Side-chain substitutions in a minibinder against acyl-CoA thioesterase

The target is an acyl-CoA thioesterase from Pseudomonadota.

Target sequence: MSVENGADIRREDFGYRLQIPTRWEDCDAYGHVNNVVYYSWFDTAVTRMLYERGVISLHESPAIGLCVESHCTYYKPVEFPQEIEARVRVGRAGSKSLRYEIALFLEGEDSPAASGYFVHVFVDRHTRRSTPLSGAARGAIADLVVAG

Starting binder sequence: HKSFYVNMRDDGEPIIATLAAESEEDLDKMLKLFEKYWDEYAEKYGGDLEKLIEKFLEKFVEEAEKALNQ

The two are predicted to dock like this:
């Protein structure tokens, strides 16, 4: 995915979509949604996709994360009360990992407001080893995998 | 000074580690570090998942900082 120019990032090149409304409480004094909220949107879109596709199941325990700023390219600010269309694709499907590419679009706009990427590594809960995704899990996201 | 992100969730199946970095090259380095140290720590702390994740993440962050900012 091009980091320097969002003009080549097209909505139709992403197979999964999720509509997310903005929240007033997420905006800074200038009316712009805070950067940390973008990472929450990326996580939400990917996690919902994995859950809906049966790749993961969730327990009722809270997660603990160490947040060091992840890479996100901002093309234009997002403001309340806009809604974003989060788009997800799999840019690389490794044996034990998936690399996601995410783009956020504003309603009525063909160019994204932001884009980013991150990787999940999967670990088997029982063996405690990083593990290949099952054939069923790979099949469940195969339509989202793009040539990198 | 390069930034990166690592997080592990123990509230799902499978367990998910999330990695992000400023470049694909740096992300690849992080993936290699994950594979290098995870199994070692899983053997060392295998009876306590919360401690395993905590101790692994401490080591991982230290090593990723070194590798990405050399």
């Amino acid at each position: 995915m091009s980091v320097e120019n969002g003009a080549d990032i097209r909505r139709e090149d992403f197979g999964y979509r999720l509509q997310i409304p903005t929240r007033w409480e997420d905006c800074d004094a200038y009316g712009h949604v805070n950067n940390v909220v973008y990472y929450s949107w990326f996580d939400t879109a990917v996690t919902r996709m994995l859950y809906e596709r049966g790749v993961i199941s969730l327990h009722e325990s809270p997660a603990i994360g160490l947040c060091v700023e992840s890479h996100c390219t901002y093309y234009k600010p997002v403001e309340f009360p806009q809604e974003i269309e989060a788009r997800v694709r799999v840019g690389r499907a490794g044996s034990k990992s998936l690399r996601y590419e995410i783009a956020l679009f504003l309603e009525g706009e063909d160019s994204p407001a932001a884009s980013g990427y991150f990787v999940h590594v999967f670990v088997d809960r029982h063996t405690r080893r990083s593990t290949p995704l099952s054939g069923a899990a790979r099949g469940a996201i195969a339509d989202l995998v793009v040539a990198g | 000074h390069k930034s990166f992100y690592v997080n592990m969730r123990d509230d799902g199946e499978p367990i998910i580690a999330t990695l992000a970095a400023e470049s694909e090259e740096d992300l690849d380095k992080m993936l290699k570090l994950f594979e290098k140290y995870w199994d070692e720590y899983a053997e060392k702390y295998g009876g306590d998942l919360e401690k395993l994740i905590e101790k692994f993440l401490e080591k991982f962050v230290e090593e990723a900082e070194k590798a990405l900012n050399q």

Nothing here is measured; every structure and every effect on binding is a computed prediction.

When you put I53F into the binder, predicted affinity rises, and this mutant becomes the working design. Neither isoleucine nor phenylalanine at this site in the second helix holds a steady contact with the target, so the contacts do not explain the gain.

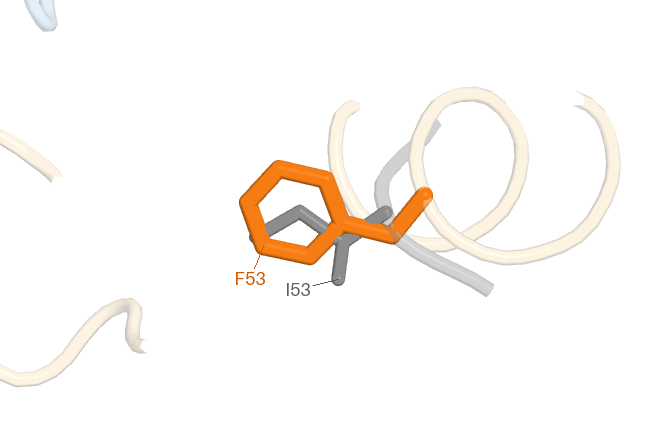
I53F, with no target residue near enough to draw; close-ups show the old side chain in gray, the new in orange and target residues in blue. Here and below, any dashes link polar atoms that lie close in one sampled model; a bond that most other predictions lack is treated as absent in the text.

Carrying D11Y, the binder is expected to attach far less firmly, so the substitution is dropped. In the binder's loop between the strands, Asp11 makes a backbone hydrogen bond with target His59 and rests against Pro62. The mutant cannot be placed reliably on the target, leaving the cause unclear.

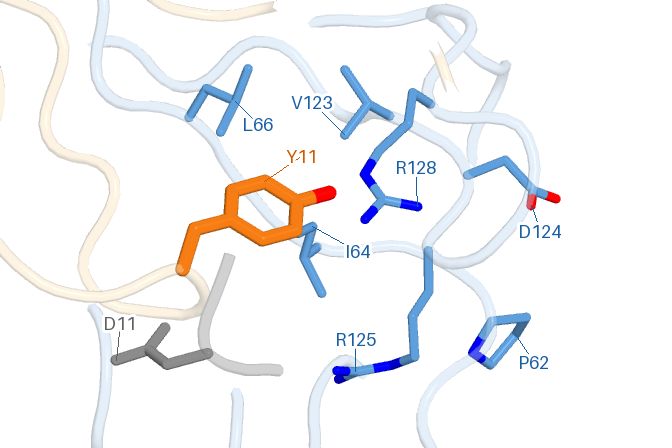
D11Y, with target residues including Pro62, Ile64 and Arg125.

With D10Q/E13H/A17I, predicted binding deteriorates sharply, and the working design stands. The original residues, in the first strand, loop and second strand, hydrogen-bond through their backbones to target Arg125, Ser57 and Val121, respectively. No dependable complex emerges, and no single substitution can be blamed.

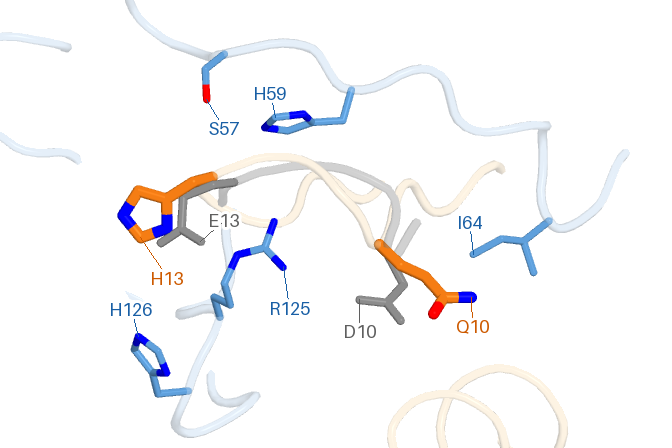
E13H and D10Q, with target Ser57, His59 and Arg125.

F4Y makes the binder bind worse in the model and is not kept. Either ring at this first-strand position only grazes target Val68, with tyrosine also brushing Ser70. Elsewhere, binder Arg9 gains a salt bridge to target Asp43 while binder Trp38 loses its packing against target Arg128, a mixed picture with no clear cause.

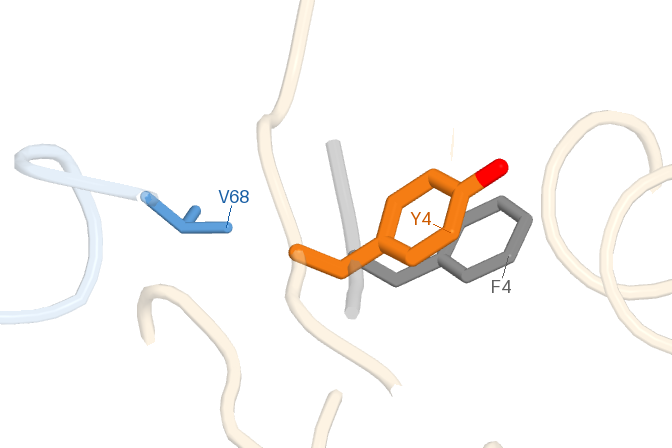
F4Y beside target Val68.

The binder is altered by D11Y/A17F/A20G, and its predicted grip tightens. All three substitutions enter the working design. Binder Tyr11 now lies against target Thr47 and Ile56. In the second strand, Phe17 keeps the backbone bond to target Val121 and adds packing against Val123, while Gly20 gives up alanine's contact with target His71. Added nonpolar contact may help, though the credit cannot be divided. D11Y fares badly alone, so its effect evidently depends on its companions.

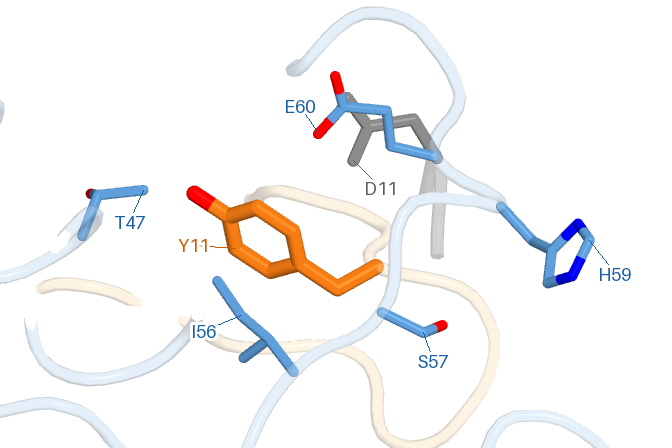
D11Y near target Thr47, Ile56 and His59, with the old binder laid onto the new pose.

Mutant Y5N behaves as a severely compromised binder in the prediction and is discarded. Tyr5, in the binder's first strand, covers target Cys67 and Val68. With asparagine there is no convincing bound arrangement, suggesting that a small polar amide cannot replace the ring's broad surface.

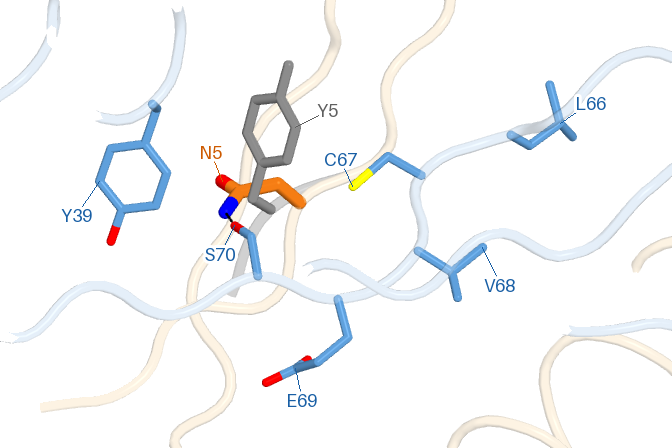
Y5N, with target Tyr39, Cys67 and Val68.

When you put P14Y into the binder's loop, computed affinity rises, and the substitution is carried forward. Proline touches only target Phe122. Tyrosine keeps that contact, reaches target Thr131 and Leu133, and hydrogen-bonds to the backbone of Ser134. A long ring with a polar tip seems well suited to this patch.

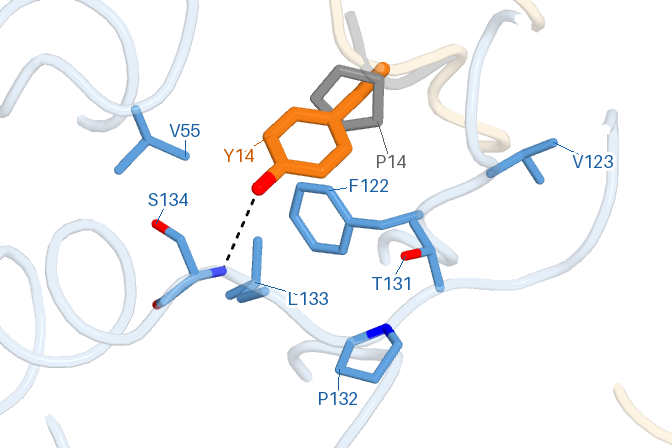
P14Y, with target Phe122, Thr131, Leu133 and Ser134.

Carrying I16Y, the binder is predicted to attach much less firmly, so its second strand keeps Ile16. Both residues lie against target His120 and Phe122, and tyrosine adds contact with Ile56 and a hydrogen bond to the Val55 backbone. However, the binder's first strand loses contacts with target Ala63, Leu66 and Val68. Accommodating the larger ring may cost more than it gains locally.

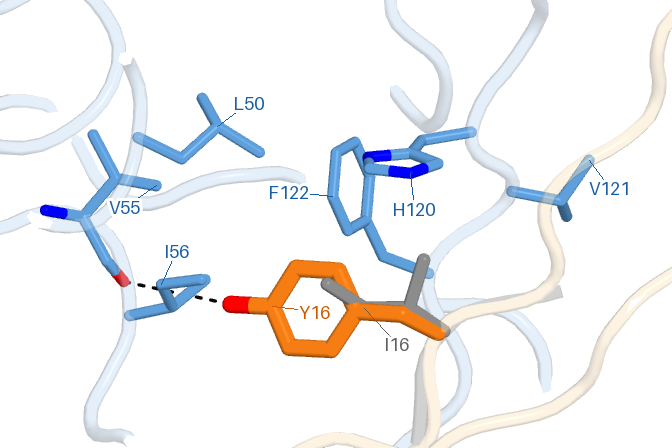
I16Y, with target Val55, Ile56, His120 and Phe122.

For Y14F/F53I, modelled binding deteriorates greatly, and neither substitution is adopted. Lacking the hydroxyl, binder Phe14 loses the bond to target Ser134 and sits against Ile56 and Phe122, no longer reaching Thr131 or Leu133. Binder Phe53 by now touches target Ile64, which isoleucine fails to do. Either loss could matter.

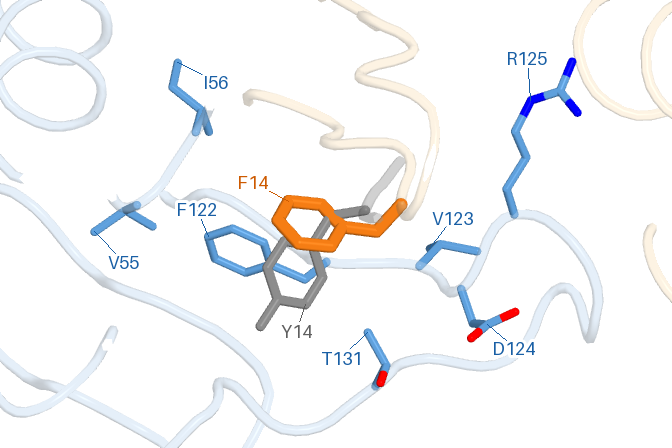
Y14F, with target Ile56, Phe122 and Thr131.

L27F/L49E makes predicted binding far worse and is set aside. Leu27, in the binder's first helix, nestles against target Tyr117 and Val119, while Leu49, in its second, leans on target Arg125. Crowding at the first site or lost nonpolar contact at the second is plausible, but the mutant gives no trustworthy complex to check.

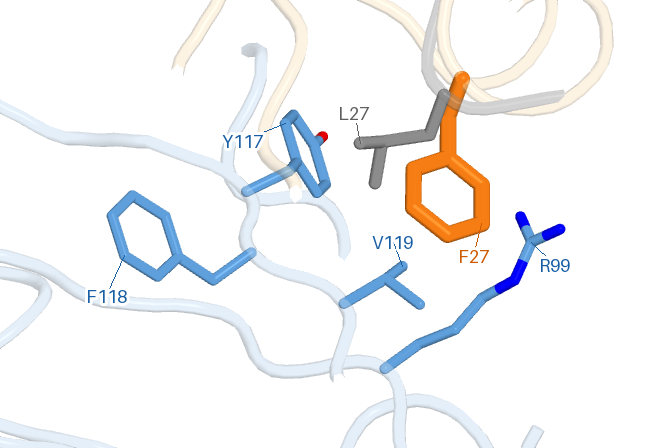
L27F near target Tyr117 and Val119, with the mutant laid onto the earlier design's pose.

The binder is altered by N7R/Y14F/I16F, and its computed grip loosens, leaving the working design unchanged. In the first strand, Arg7 trades contact with target Gly65 for a salt bridge to Asp43, and binder Phe16 adds packing against target Leu50 and Ile56. Binder Phe14, however, retains only target Thr131. The missing hydroxyl is again a suspect, although it is not tested alone.

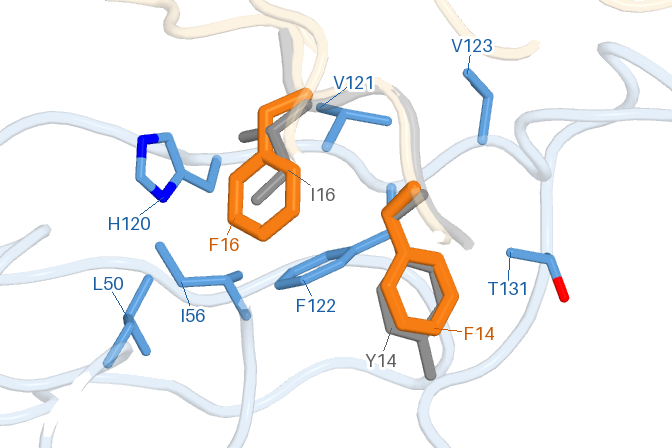
Y14F and I16F, with target Leu50, Ile56, Phe122 and Thr131.

Mutant F4Y/L57I behaves as an improved binder in the model and becomes the working design. Binder position 4 keeps its backbone bond and packing with target Val68, and position 57, in the second helix, still meets target Ile64. Binder Tyr11 gains a backbone bond to target His59, but other contacts disappear, so the reason is unclear. Since F4Y alone was unfavorable earlier, the gain may reflect L57I or the changed background.

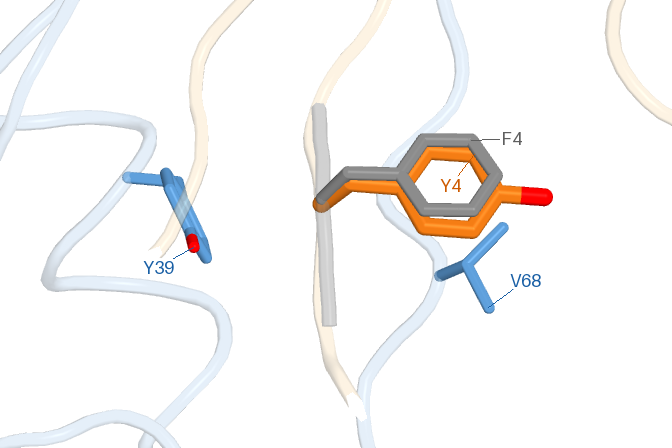
F4Y, with target Tyr39 and Val68.

When you put N7L into the binder, predicted affinity falls steeply, so Asn7 stays. Leucine still touches target Gly65 but cannot reproduce the amide's hydrogen bond to the Ile64 backbone. Binder Ser3 and Tyr5 also lose hydrogen bonds to target Tyr39 and Asp43, respectively. Asparagine may help hold the first strand in position.

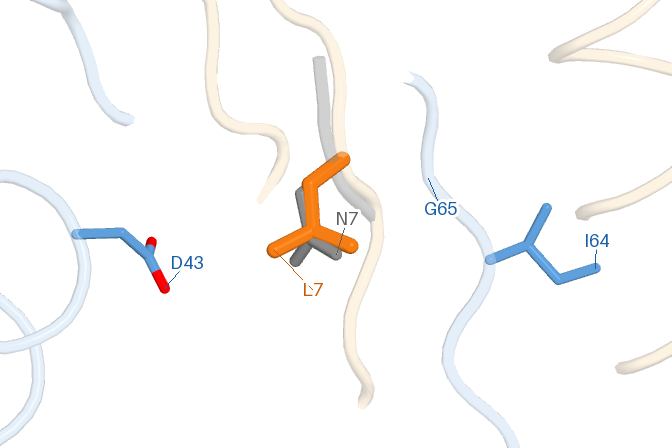
N7L, with target Asp43, Ile64 and Gly65.

Carrying D39K, the binder is expected to attach less firmly, and the mutant is dropped. Asp39, in the binder's first helix, forms a salt bridge with target Arg129. Lysine puts a positive charge beside that arginine, probably turning attraction into repulsion.

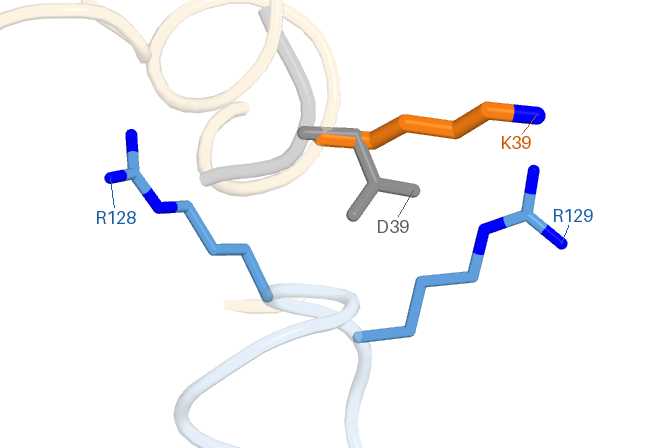
D39K, with target Arg128 and Arg129.

With I57H, computed binding deteriorates relative to the working design, which keeps Ile57. Isoleucine rests on target Ile64, whereas histidine shifts to Leu66, and binder Val6 loses its own contact with that leucine. A polar ring is probably a poorer match for these hydrophobic side chains.

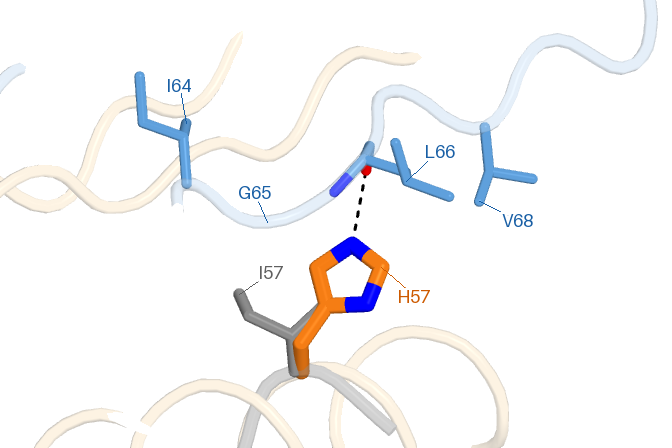
I57H, with target Ile64 and Leu66.

E22D makes the binder bind worse in the prediction and is not retained. In the loop after the second strand, either acid only skims target Tyr39, His71, Thr73 and Tyr117, with aspartate also near Cys72. Binder Ser3 loses a hydrogen bond to target Tyr39, but the local contacts offer little explanation.

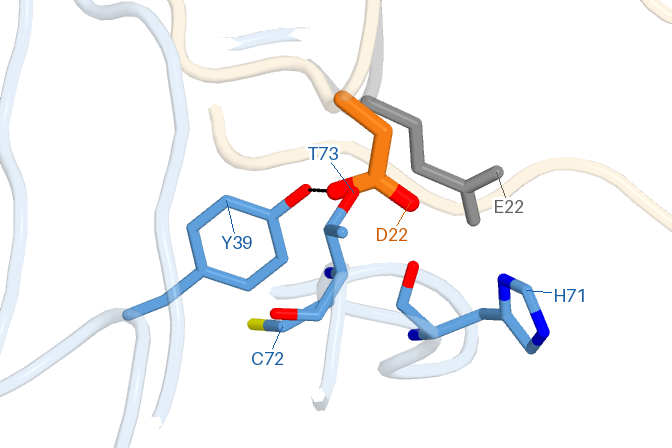
E22D, with target Tyr39, His71, Cys72 and Thr73.

The binder is altered by Y11L, and its predicted grip loosens greatly, so Tyr11 remains. Tyrosine spans target Thr47, Ile56 and Leu58 while its backbone bonds to His59. Leucine keeps only the Ile56 contact, and neighboring binder Asp10 loses its backbone bond to target Pro62. The smaller side chain apparently anchors this loop less well.

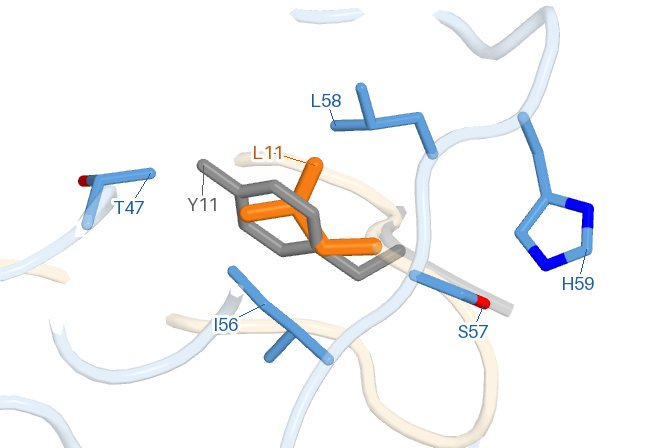
Y11L, with target Thr47, Ile56, Leu58 and His59.

The best design overall carries F4Y/D11Y/P14Y/A17F/A20G/I53F/L57I. It is predicted to bind far better than the starting binder, with a confidently modelled interface.

Final binder sequence: HKSYYVNMRDYGEYIIFTLGAESEEDLDKMLKLFEKYWDEYAEKYGGDLEKLFEKFIEKFVEEAEKALNQ

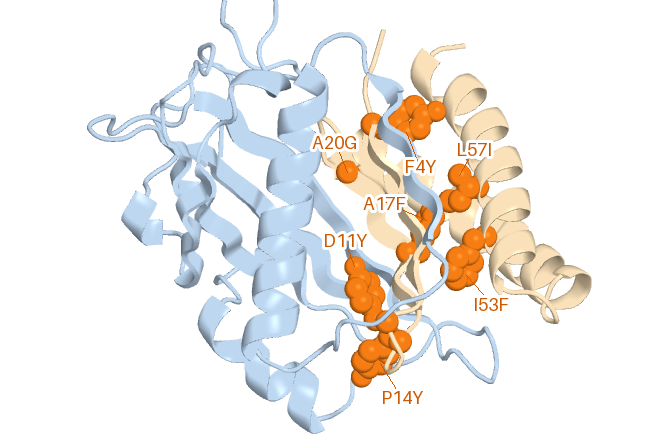
The final complex, with the target in pale blue, the binder in pale orange and side chains that differ from the start as orange spheres.

For this target, the predictions favor a binder whose two strands pair backbone to backbone with target Ile64 to Val68 and Tyr117 to Val123. On the binder's first strand, they favor a broad ring at position 5 and a hydrogen-bonding amide at 7. In its loop they favor tyrosine at 14, where it can both pack and hydrogen-bond, and tyrosine at 11 when accompanied by Phe17 and Gly20. On the second strand, compact Ile16 is preferred. From the binder's helices, they favor hydrophobic Phe53 and Ile57 against target Ile64, and an acid at 39 facing target Arg129.

The predictions argue against shrinking binder Tyr5 or Tyr11, replacing Asn7 with leucine, or placing tyrosine at 16, a positive charge at 39 or histidine at 57. Even shortening binder Glu22 is unfavorable. Phenylalanine at binder positions 14, 16 or 27 and glutamate at 49 also merit caution, although each appears only in combination with other substitutions.